The target is a BapA prefix-like domain-containing protein from Pseudomonas: MSIQAKVTPIDQSISSAAAVEVPENGILKLSQSSNVALDVAPESVAGYSKSGSDLIVQLKTGESVRIANFYAEGQPSSQLY

The starting binder is a 122-residue nanobody: QVQLQESGGGLVQAGGSLRLSCAASGTSIRNYSVGWYRQAPGKERELVAGIGPLGNTNYADSVKGRFTISRDNAKNTVYLQMNSLKPEDTAVYYCAVNRFVGFLDVEGYLYWGQGTQVTVSS

Predicted structure:
Amino acid sequence: MSIQAKVTPIDQSISSAAAVEVPENGILKLSQSSNVALDVAPESVAGYSKSGSDLIVQLKTGESVRIANFYAEGQPSSQLY
Amino acid sequence: QVQLQESGGGLVQAGGSLRLSCAASGTSIRNYSVGWYRQAPGKERELVAGIGPLGNTNYADSVKGRFTISRDNAKNTVYLQMNSLKPEDTAVYYCAVNRFVGFLDVEGYLYWGQGTQVTVSS
Repeated sequence: MSIQAKVTPIDQSISSAAAVEVPENGILKLSQSSNVALDVAPESVAGYSKSGSDLIVQLKTGESVRIANFYAEGQPSSQLY
Repeated sequence: QVQLQESGGGLVQAGGSLRLSCAASGTSIRNYSVGWYRQAPGKERELVAGIGPLGNTNYADSVKGRFTISRDNAKNTVYLQMNSLKPEDTAVYYCAVNRFVGFLDVEGYLYWGQGTQVTVSS
């Protein structure tokens, strides 16, 4: 599965970000609170869940995208567009 | 294919309130990012308020503190509560959804409603 993402710091516009590929293991690691966008159709999402500090985007195919550090403690949470 | 229908517009005195509704059909919008946009005559369409699939919201500076976006996934509907209305809020208001969980460079990624007129008289 090839999924692309845009990631910017929370205080910057997502529209200015270059797209990057989500790694083959499905884990997108954030180094800071970020605005995140994925090139995934909303109707293909089975659901969202939280695992510790991470956001899990579960797809109907059975695959998932894990956005690590989405819910960083002591920081504003990241946002999904 | 998702279809959007706005309602709740009308004529209101300055200082008044309106609540707009954006009813979706054709698919559940629970996983969509939804935006309210407005366009006044002779102006470009502008984003007024947005709400993501996880419930985060954002607002244009001109409406912060006066407008509130919300969603009711059981009714497949997004609302815009507009308080303390001003004549400069007069516009056609549109709701729109993104075809993707984000804004990557993919053509045709917004679906628009038909619009509802809001007129604020002084």

Residues are numbered sequentially along each chain, not by an antibody scheme. Every structure and binding effect described here is a computational prediction, with nothing measured.

In the starting model, all three binder loops reach the site. CDR1 lies against target Pro42, Glu43 and Val45, while CDR2 meets a hydrophobic patch formed by target Tyr48, Leu55, Phe70 and Leu80. CDR3 makes backbone hydrogen bonds with target Leu38, Val40 and Tyr81. Each variant is made from the best design so far, called the incumbent, and compared with it.

## Variant 1: L54Y

Binder Leu54, in CDR2, rests on target Tyr48, Leu55, Phe70 and Leu80. With tyrosine in its place, predicted affinity is about the same, and leucine stays. The ring loses target Leu55 but hydrogen-bonds to the Leu80 backbone, while binder Asn56 stops packing against target Gln79. These changes may cancel out.

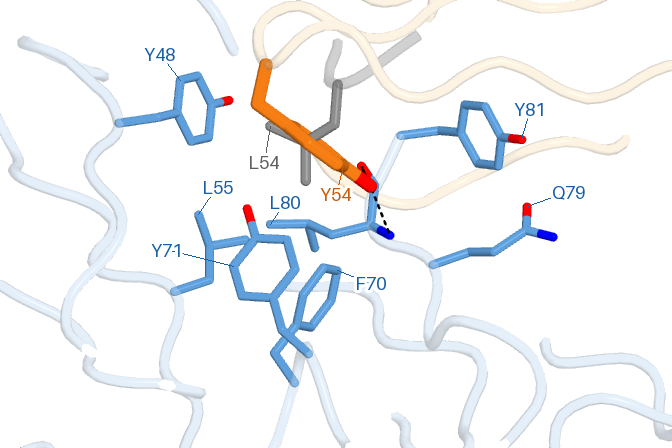
L54Y, with the old side chain gray, the new one orange, and target residues including Tyr48, Leu55, Phe70 and Leu80 blue. Only one of the repeated predictions is pictured each time, with dashes for its possible hydrogen bonds; the discussion ignores those that don't recur across predictions.

## Variant 2: R99N

Arg99 in the binder's CDR3 only grazes target Ala41, Pro42 and Glu43. The swap to asparagine is neutral in silico and is not kept. Asn99 still brushes the first two, suggesting that the arginine's charge gains little from the nearby glutamate.

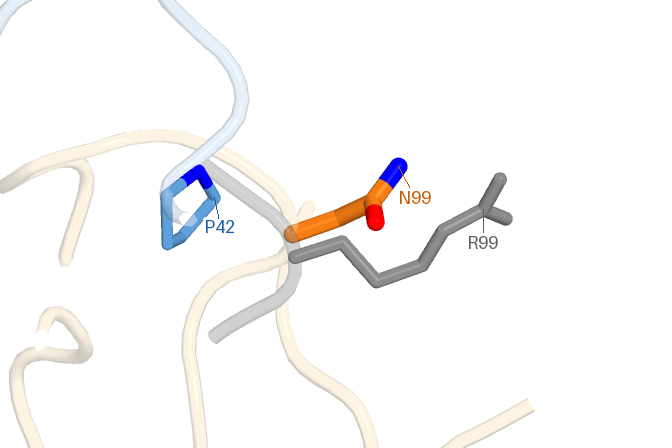
R99N beside target Pro42.

## Variant 3: S33P

Proline replaces binder Ser33, a CDR1 residue in faint contact with target Tyr81. The variant underperforms in silico. No reliable bound arrangement emerges, possibly because proline restricts the backbone and removes both an amide hydrogen and a hydroxyl.

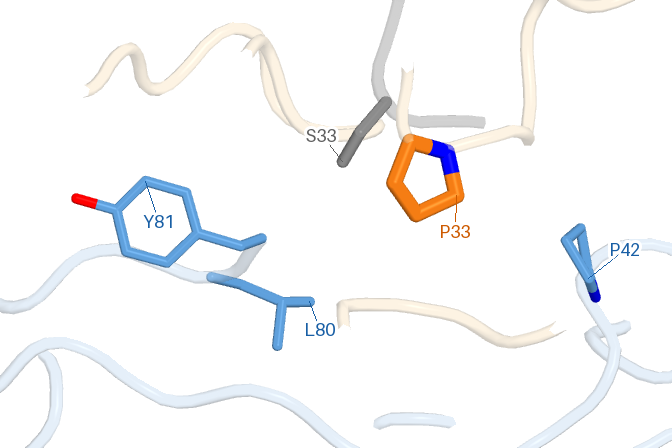
S33P near target Pro42, Leu80 and Tyr81.

## Variant 4: S33M

The same serine, at the edge of target Tyr81, now becomes methionine. Predicted affinity decreases, and the binder cannot be placed with confidence. This position may need serine's small size, its polarity, or both.

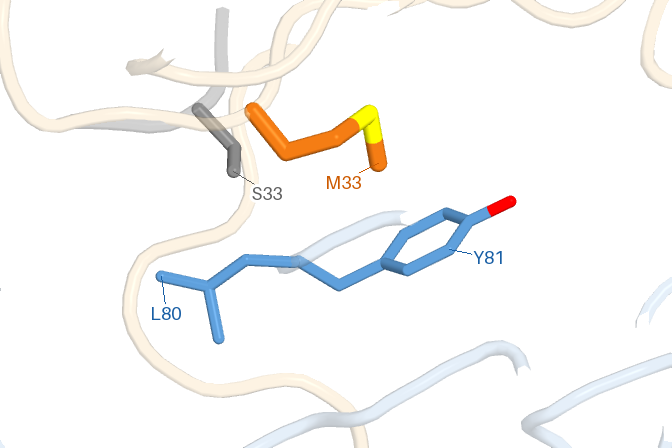
S33M with target Leu80 and Tyr81.

## Variant 5: N31Q

Binder Asn31, in CDR1, lies against target Pro42 and Val45 and hydrogen-bonds to their backbone. Lengthening it to glutamine leaves predicted affinity essentially level, so the incumbent stands. Gln31 keeps the packing without those bonds, and binder Ser33 gains a bond to the target Tyr81 backbone. The asparagine's hydrogen bonds appear replaceable.

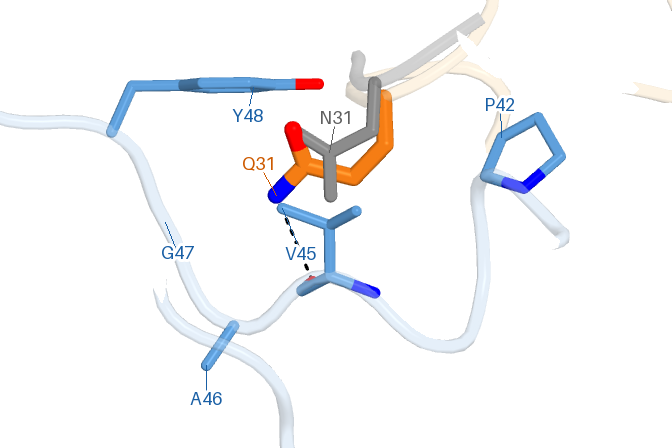
N31Q among target Pro42, Val45 and Tyr48.

## Variant 6: Y32D

Aspartate replaces the binder's CDR1 residue Tyr32, which covers target Pro42 and hydrogen-bonds to Glu43. The result is a predicted loss, with no dependable model of the complex. Removing the ring and placing a negative charge near a glutamate could both contribute.

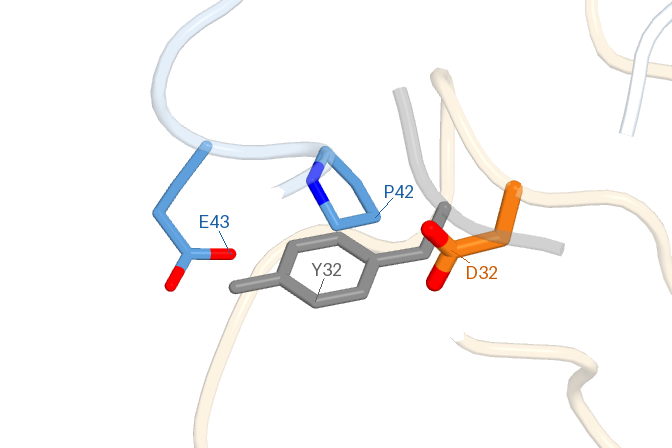
Y32D next to target Pro42 and Glu43.

## Variant 7: L104T

Binder Leu104, in CDR3, touches target Gln4, Lys6 and Asp39. Threonine makes no appreciable difference in silico and is not adopted. It sits against target Tyr81 instead, while binder Phe103 reaches target Lys6 and binder Asn56 bonds to the target Ser78 backbone. The loop seems able to trade one set of contacts for another.

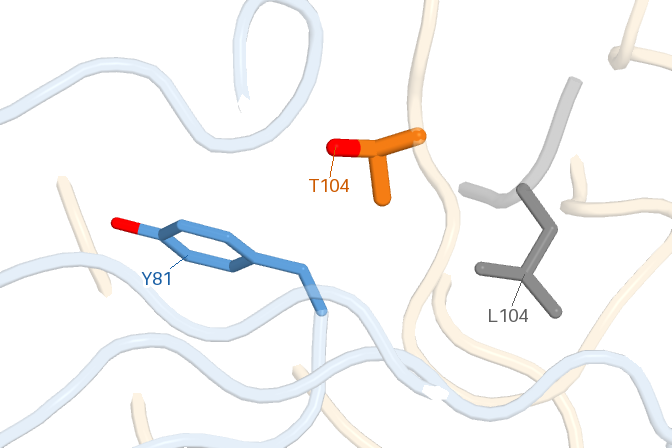
L104T beside target Tyr81, with the old binder laid onto the new pose.

## Variant 8: N31V

Valine replaces binder Asn31, whose amide bonds to the backbone of target Pro42 and Val45. Predicted affinity increases, and this variant becomes the incumbent. Val31 still packs against both residues. Binder Ser33 gains packing and a hydrogen bond to the backbone of target Tyr81, and binder Val101 adds packing against target Leu38, although binder Leu54 loses target Leu80.

A compact hydrophobic side chain plausibly suits the nonpolar proline and valine better than either amide. The Ser33 bond alone is an unlikely explanation, since it also appears with glutamine.

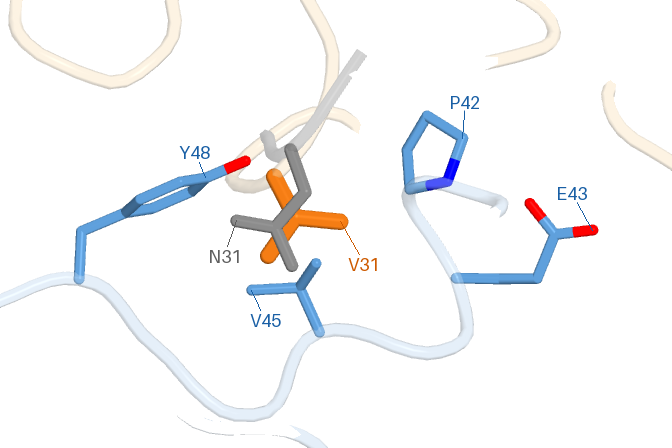
N31V with target Pro42, Glu43, Val45 and Tyr48.

## Variant 9: G102L

Binder Gly102, in CDR3, pairs backbone to backbone with target Tyr81. Introducing leucine causes a large predicted loss and leaves the binder's placement uncertain. Such a close backbone approach may allow no room for a side chain.

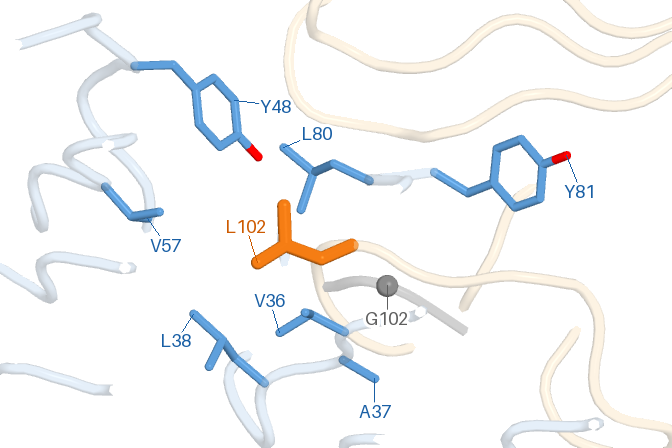
G102L among target Val36, Ala37, Leu38, Leu80 and Tyr81.

## Variant 10: L104P

In the incumbent, binder Leu104 rests against target Tyr81. When it becomes proline, the modelled interface deteriorates, and no convincing pose is found. Because threonine was tolerated, proline's constrained backbone is a likelier cause than the loss of leucine.

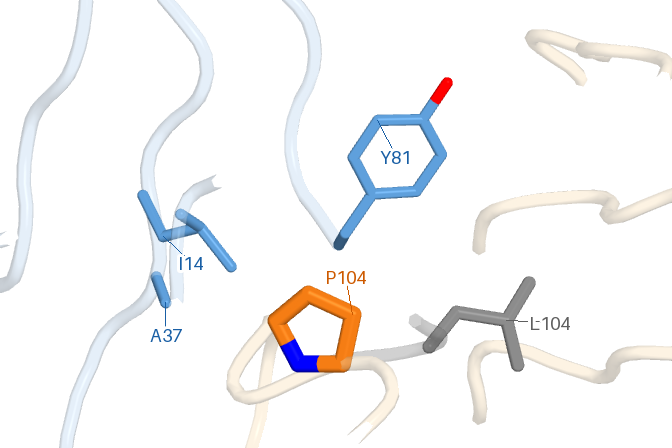
L104P near target Ile14, Ala37 and Tyr81.

## Variant 11: G102Y

Tyrosine takes the place of binder Gly102, the backbone partner of target Tyr81. Predicted affinity decreases sharply, with no trustworthy complex to inspect. As with leucine, added bulk may prevent the two backbones from meeting.

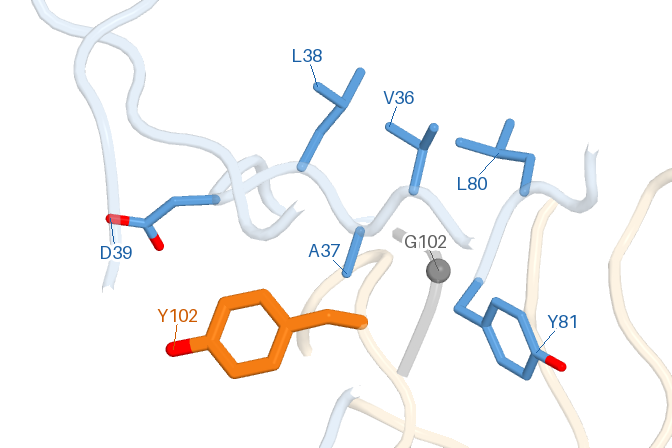
G102Y amid target Val36, Leu38, Asp39 and Tyr81.

## Variant 12: L54I

Binder Leu54, now touching target Tyr48, Leu55 and Phe70, is exchanged for its isomer isoleucine. This variant underperforms in silico. Ile54 touches the same residues, so the contacts do not explain the result. Branching closer to the backbone may fit less comfortably.

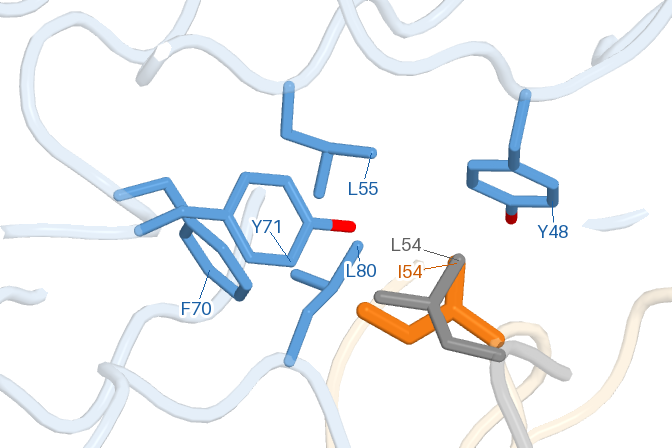
L54I facing target Tyr48, Leu55 and Phe70.

## Variant 13: G52S

Gly52 in the binder's CDR2 scarcely reaches target Leu80. Serine brings a predicted gain and joins Val31 in the incumbent. Ser52 packs against target Tyr81, probably filling a small gap beside it. The gain comes despite the loss of hydrogen bonds from binder Ser33 to the target Tyr81 backbone and from binder Asp105 to target Ser13.

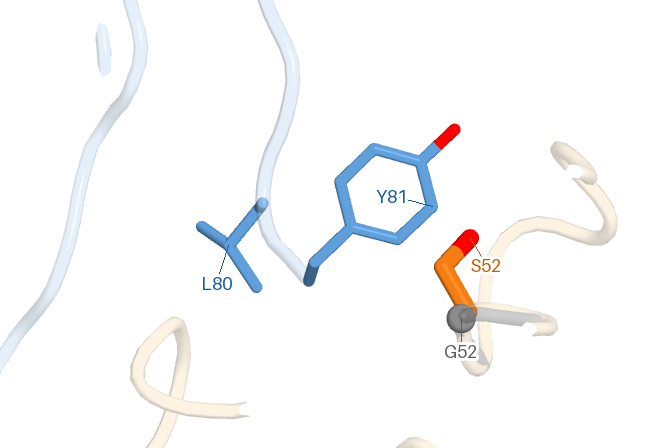
G52S alongside target Leu80 and Tyr81.

## Variant 14: L54P

This swap puts proline in place of binder Leu54, which spans target Tyr48, Leu55 and Phe70. The modelled interface deteriorates severely. Pro54 retains only target Leu55, and a new hydrogen bond from binder Asn58 to target Tyr81 does not compensate. Proline is probably too short to reach the aromatic rings and may also distort the loop.

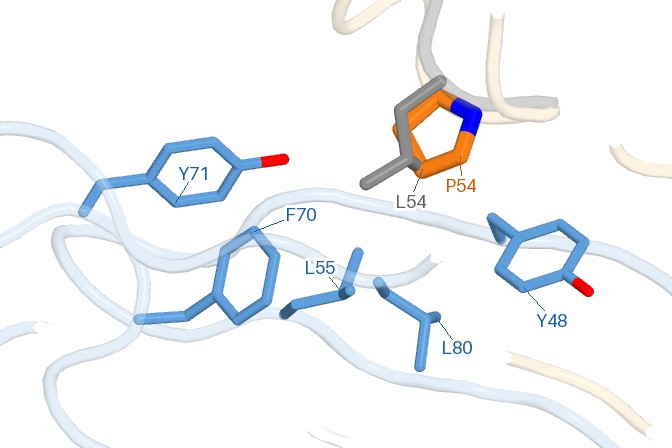
L54P with target Tyr48, Leu55, Phe70 and Leu80.

## Variant 15: S52F

Binder Ser52, lying against target Tyr81, is enlarged to phenylalanine. A large predicted loss follows, and the binding geometry is unresolved. A space that accepts serine may well be too tight for an aromatic ring.

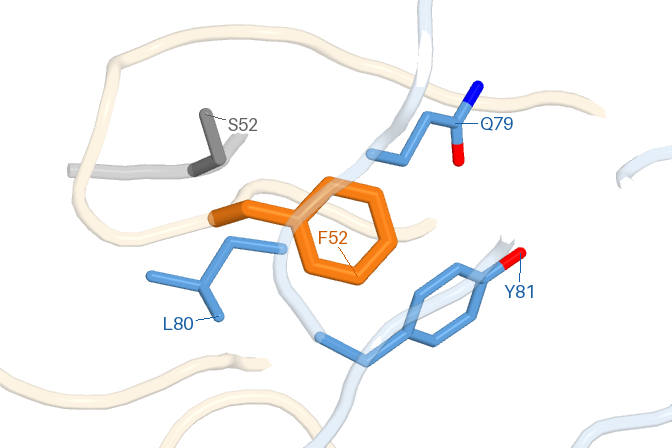
S52F near target Gln79, Leu80 and Tyr81.

## Variant 16: G102Q

Flexible, polar glutamine replaces binder Gly102 at its backbone bond with target Tyr81. The variant underperforms by a wide margin in silico and has no reliable pose. Aliphatic, aromatic and polar replacements have now fared alike, which suggests a need for glycine's size or backbone freedom.

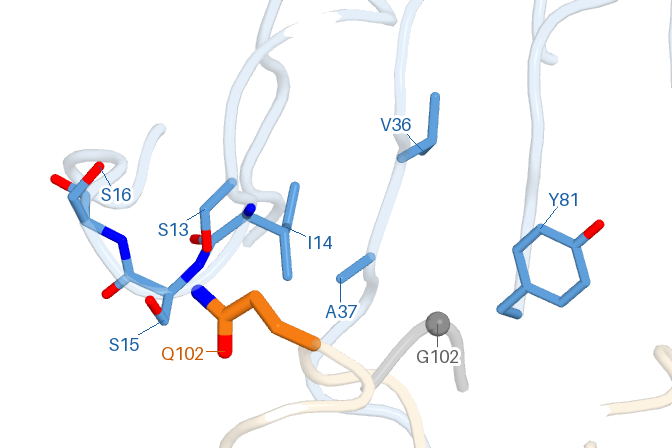
G102Q laid onto the earlier design's pose, with target residues including Ile14, Val36, Ala37 and Tyr81.

## Variant 17: Y32S

Binder Tyr32, which contacts target Pro42 and bonds to Glu43, is shortened to serine. Predicted affinity decreases. Ser32 keeps the proline contact but loses the bond. Binder Thr27 bonds to target Glu43 instead, and binder Val31 gains packing and a backbone hydrogen bond with target Tyr48, yet these are not enough. Together with the aspartate result, this suggests that tyrosine's ring and reach matter.

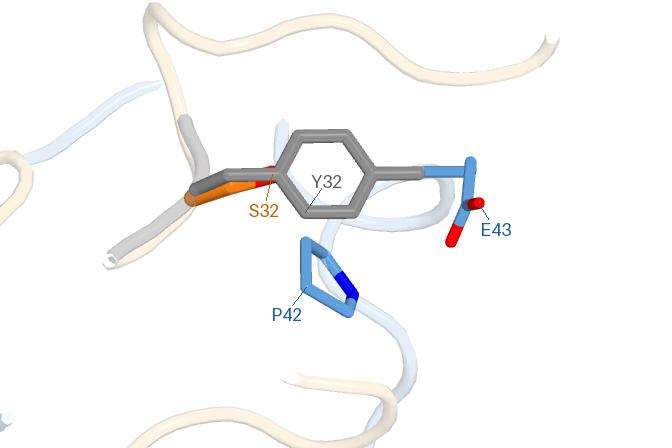
Y32S beside target Pro42 and Glu43.

## Variant 18: S33A

Binder Ser33 now packs against target Tyr81, and alanine removes only its hydroxyl. The predicted loss is large, and no well-defined complex results. The incumbent's Ser33 has no hydrogen bond to the target, so its contacts do not account for so large an effect. The hydroxyl, also absent from proline and methionine, may support the binder's own loop structure.

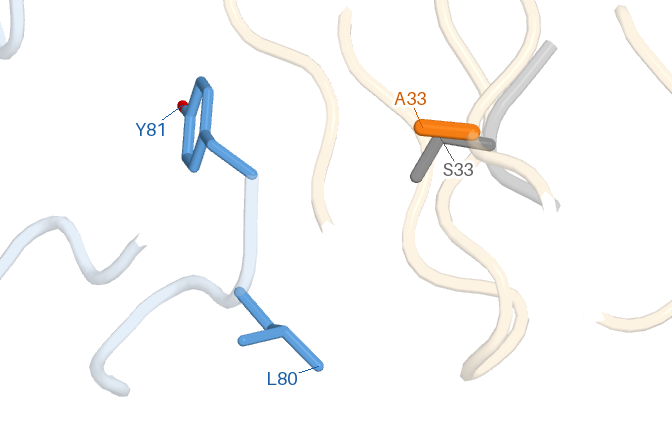
S33A next to target Leu80 and Tyr81.

## Variant 19: G50K

Lysine replaces Gly50, a binder CDR2 residue with no consistent target contact. Predicted affinity increases greatly, and the swap is kept. Lys50 packs against target Tyr81, while binder Asn58 gives up its packing there. Lysine's long hydrocarbon stem can lie along an aromatic ring, and its charge can attract the ring face. Either could contribute here.

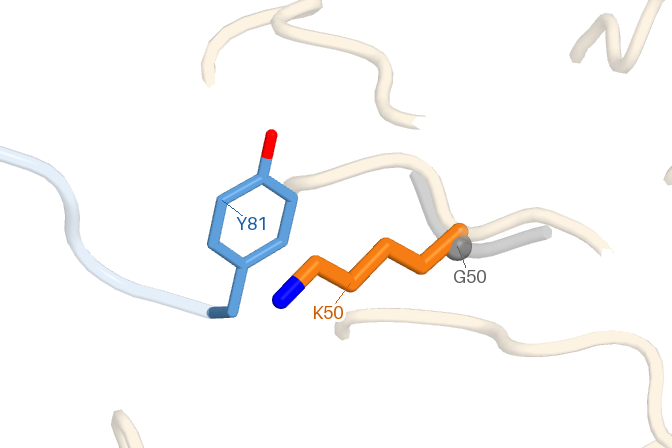
G50K with target Tyr81.

## What the target wants

The best design carries N31V/G50K/G52S and far outperforms the start in silico, with a confidently modelled interface: QVQLQESGGGLVQAGGSLRLSCAASGTSIRVYSVGWYRQAPGKERELVAKISPLGNTNYADSVKGRFTISRDNAKNTVYLQMNSLKPEDTAVYYCAVNRFVGFLDVEGYLYWGQGTQVTVSS

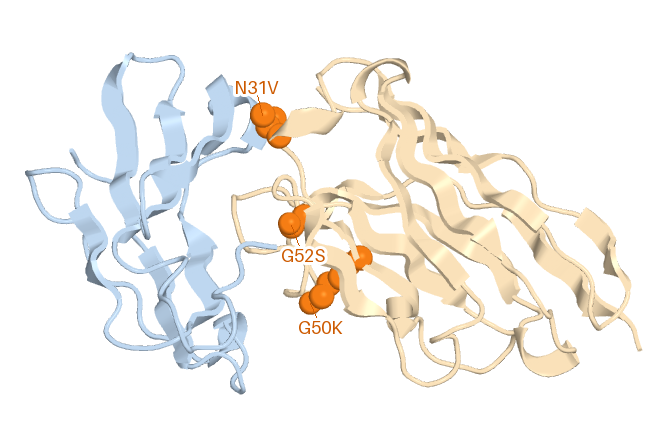
The final complex, with the target pale blue, the binder pale orange, and the side chains changed by N31V/G50K/G52S as orange spheres.

The predictions favor a binder that surrounds target Tyr81, here with Ser33, Lys50, Ser52 and Leu104. Each position has its own preference: long lysine at 50, a small side chain at 52, and serine over every replacement tried at 33. They also favor close backbone pairing through CDR3, where binder Val101 bonds to target Leu38 and Val40, and binder Gly102, Phe103 and Leu104 bond to target Tyr81.

Around target Pro42, the models prefer a compact hydrophobic residue at binder position 31 and a tyrosine at 32 that reaches target Glu43. The patch of target Tyr48, Leu55 and Phe70 suits leucine at binder position 54, with tyrosine about equal.

On the binder, the predictions argue against a side chain at 102, aromatic bulk at 52, short residues at 32, isoleucine at 54, and proline at 33, 54 or 104. They favor added packing that fits the available space, even at the cost of a side-chain hydrogen bond, while the CDR3 backbone pairing stays intact.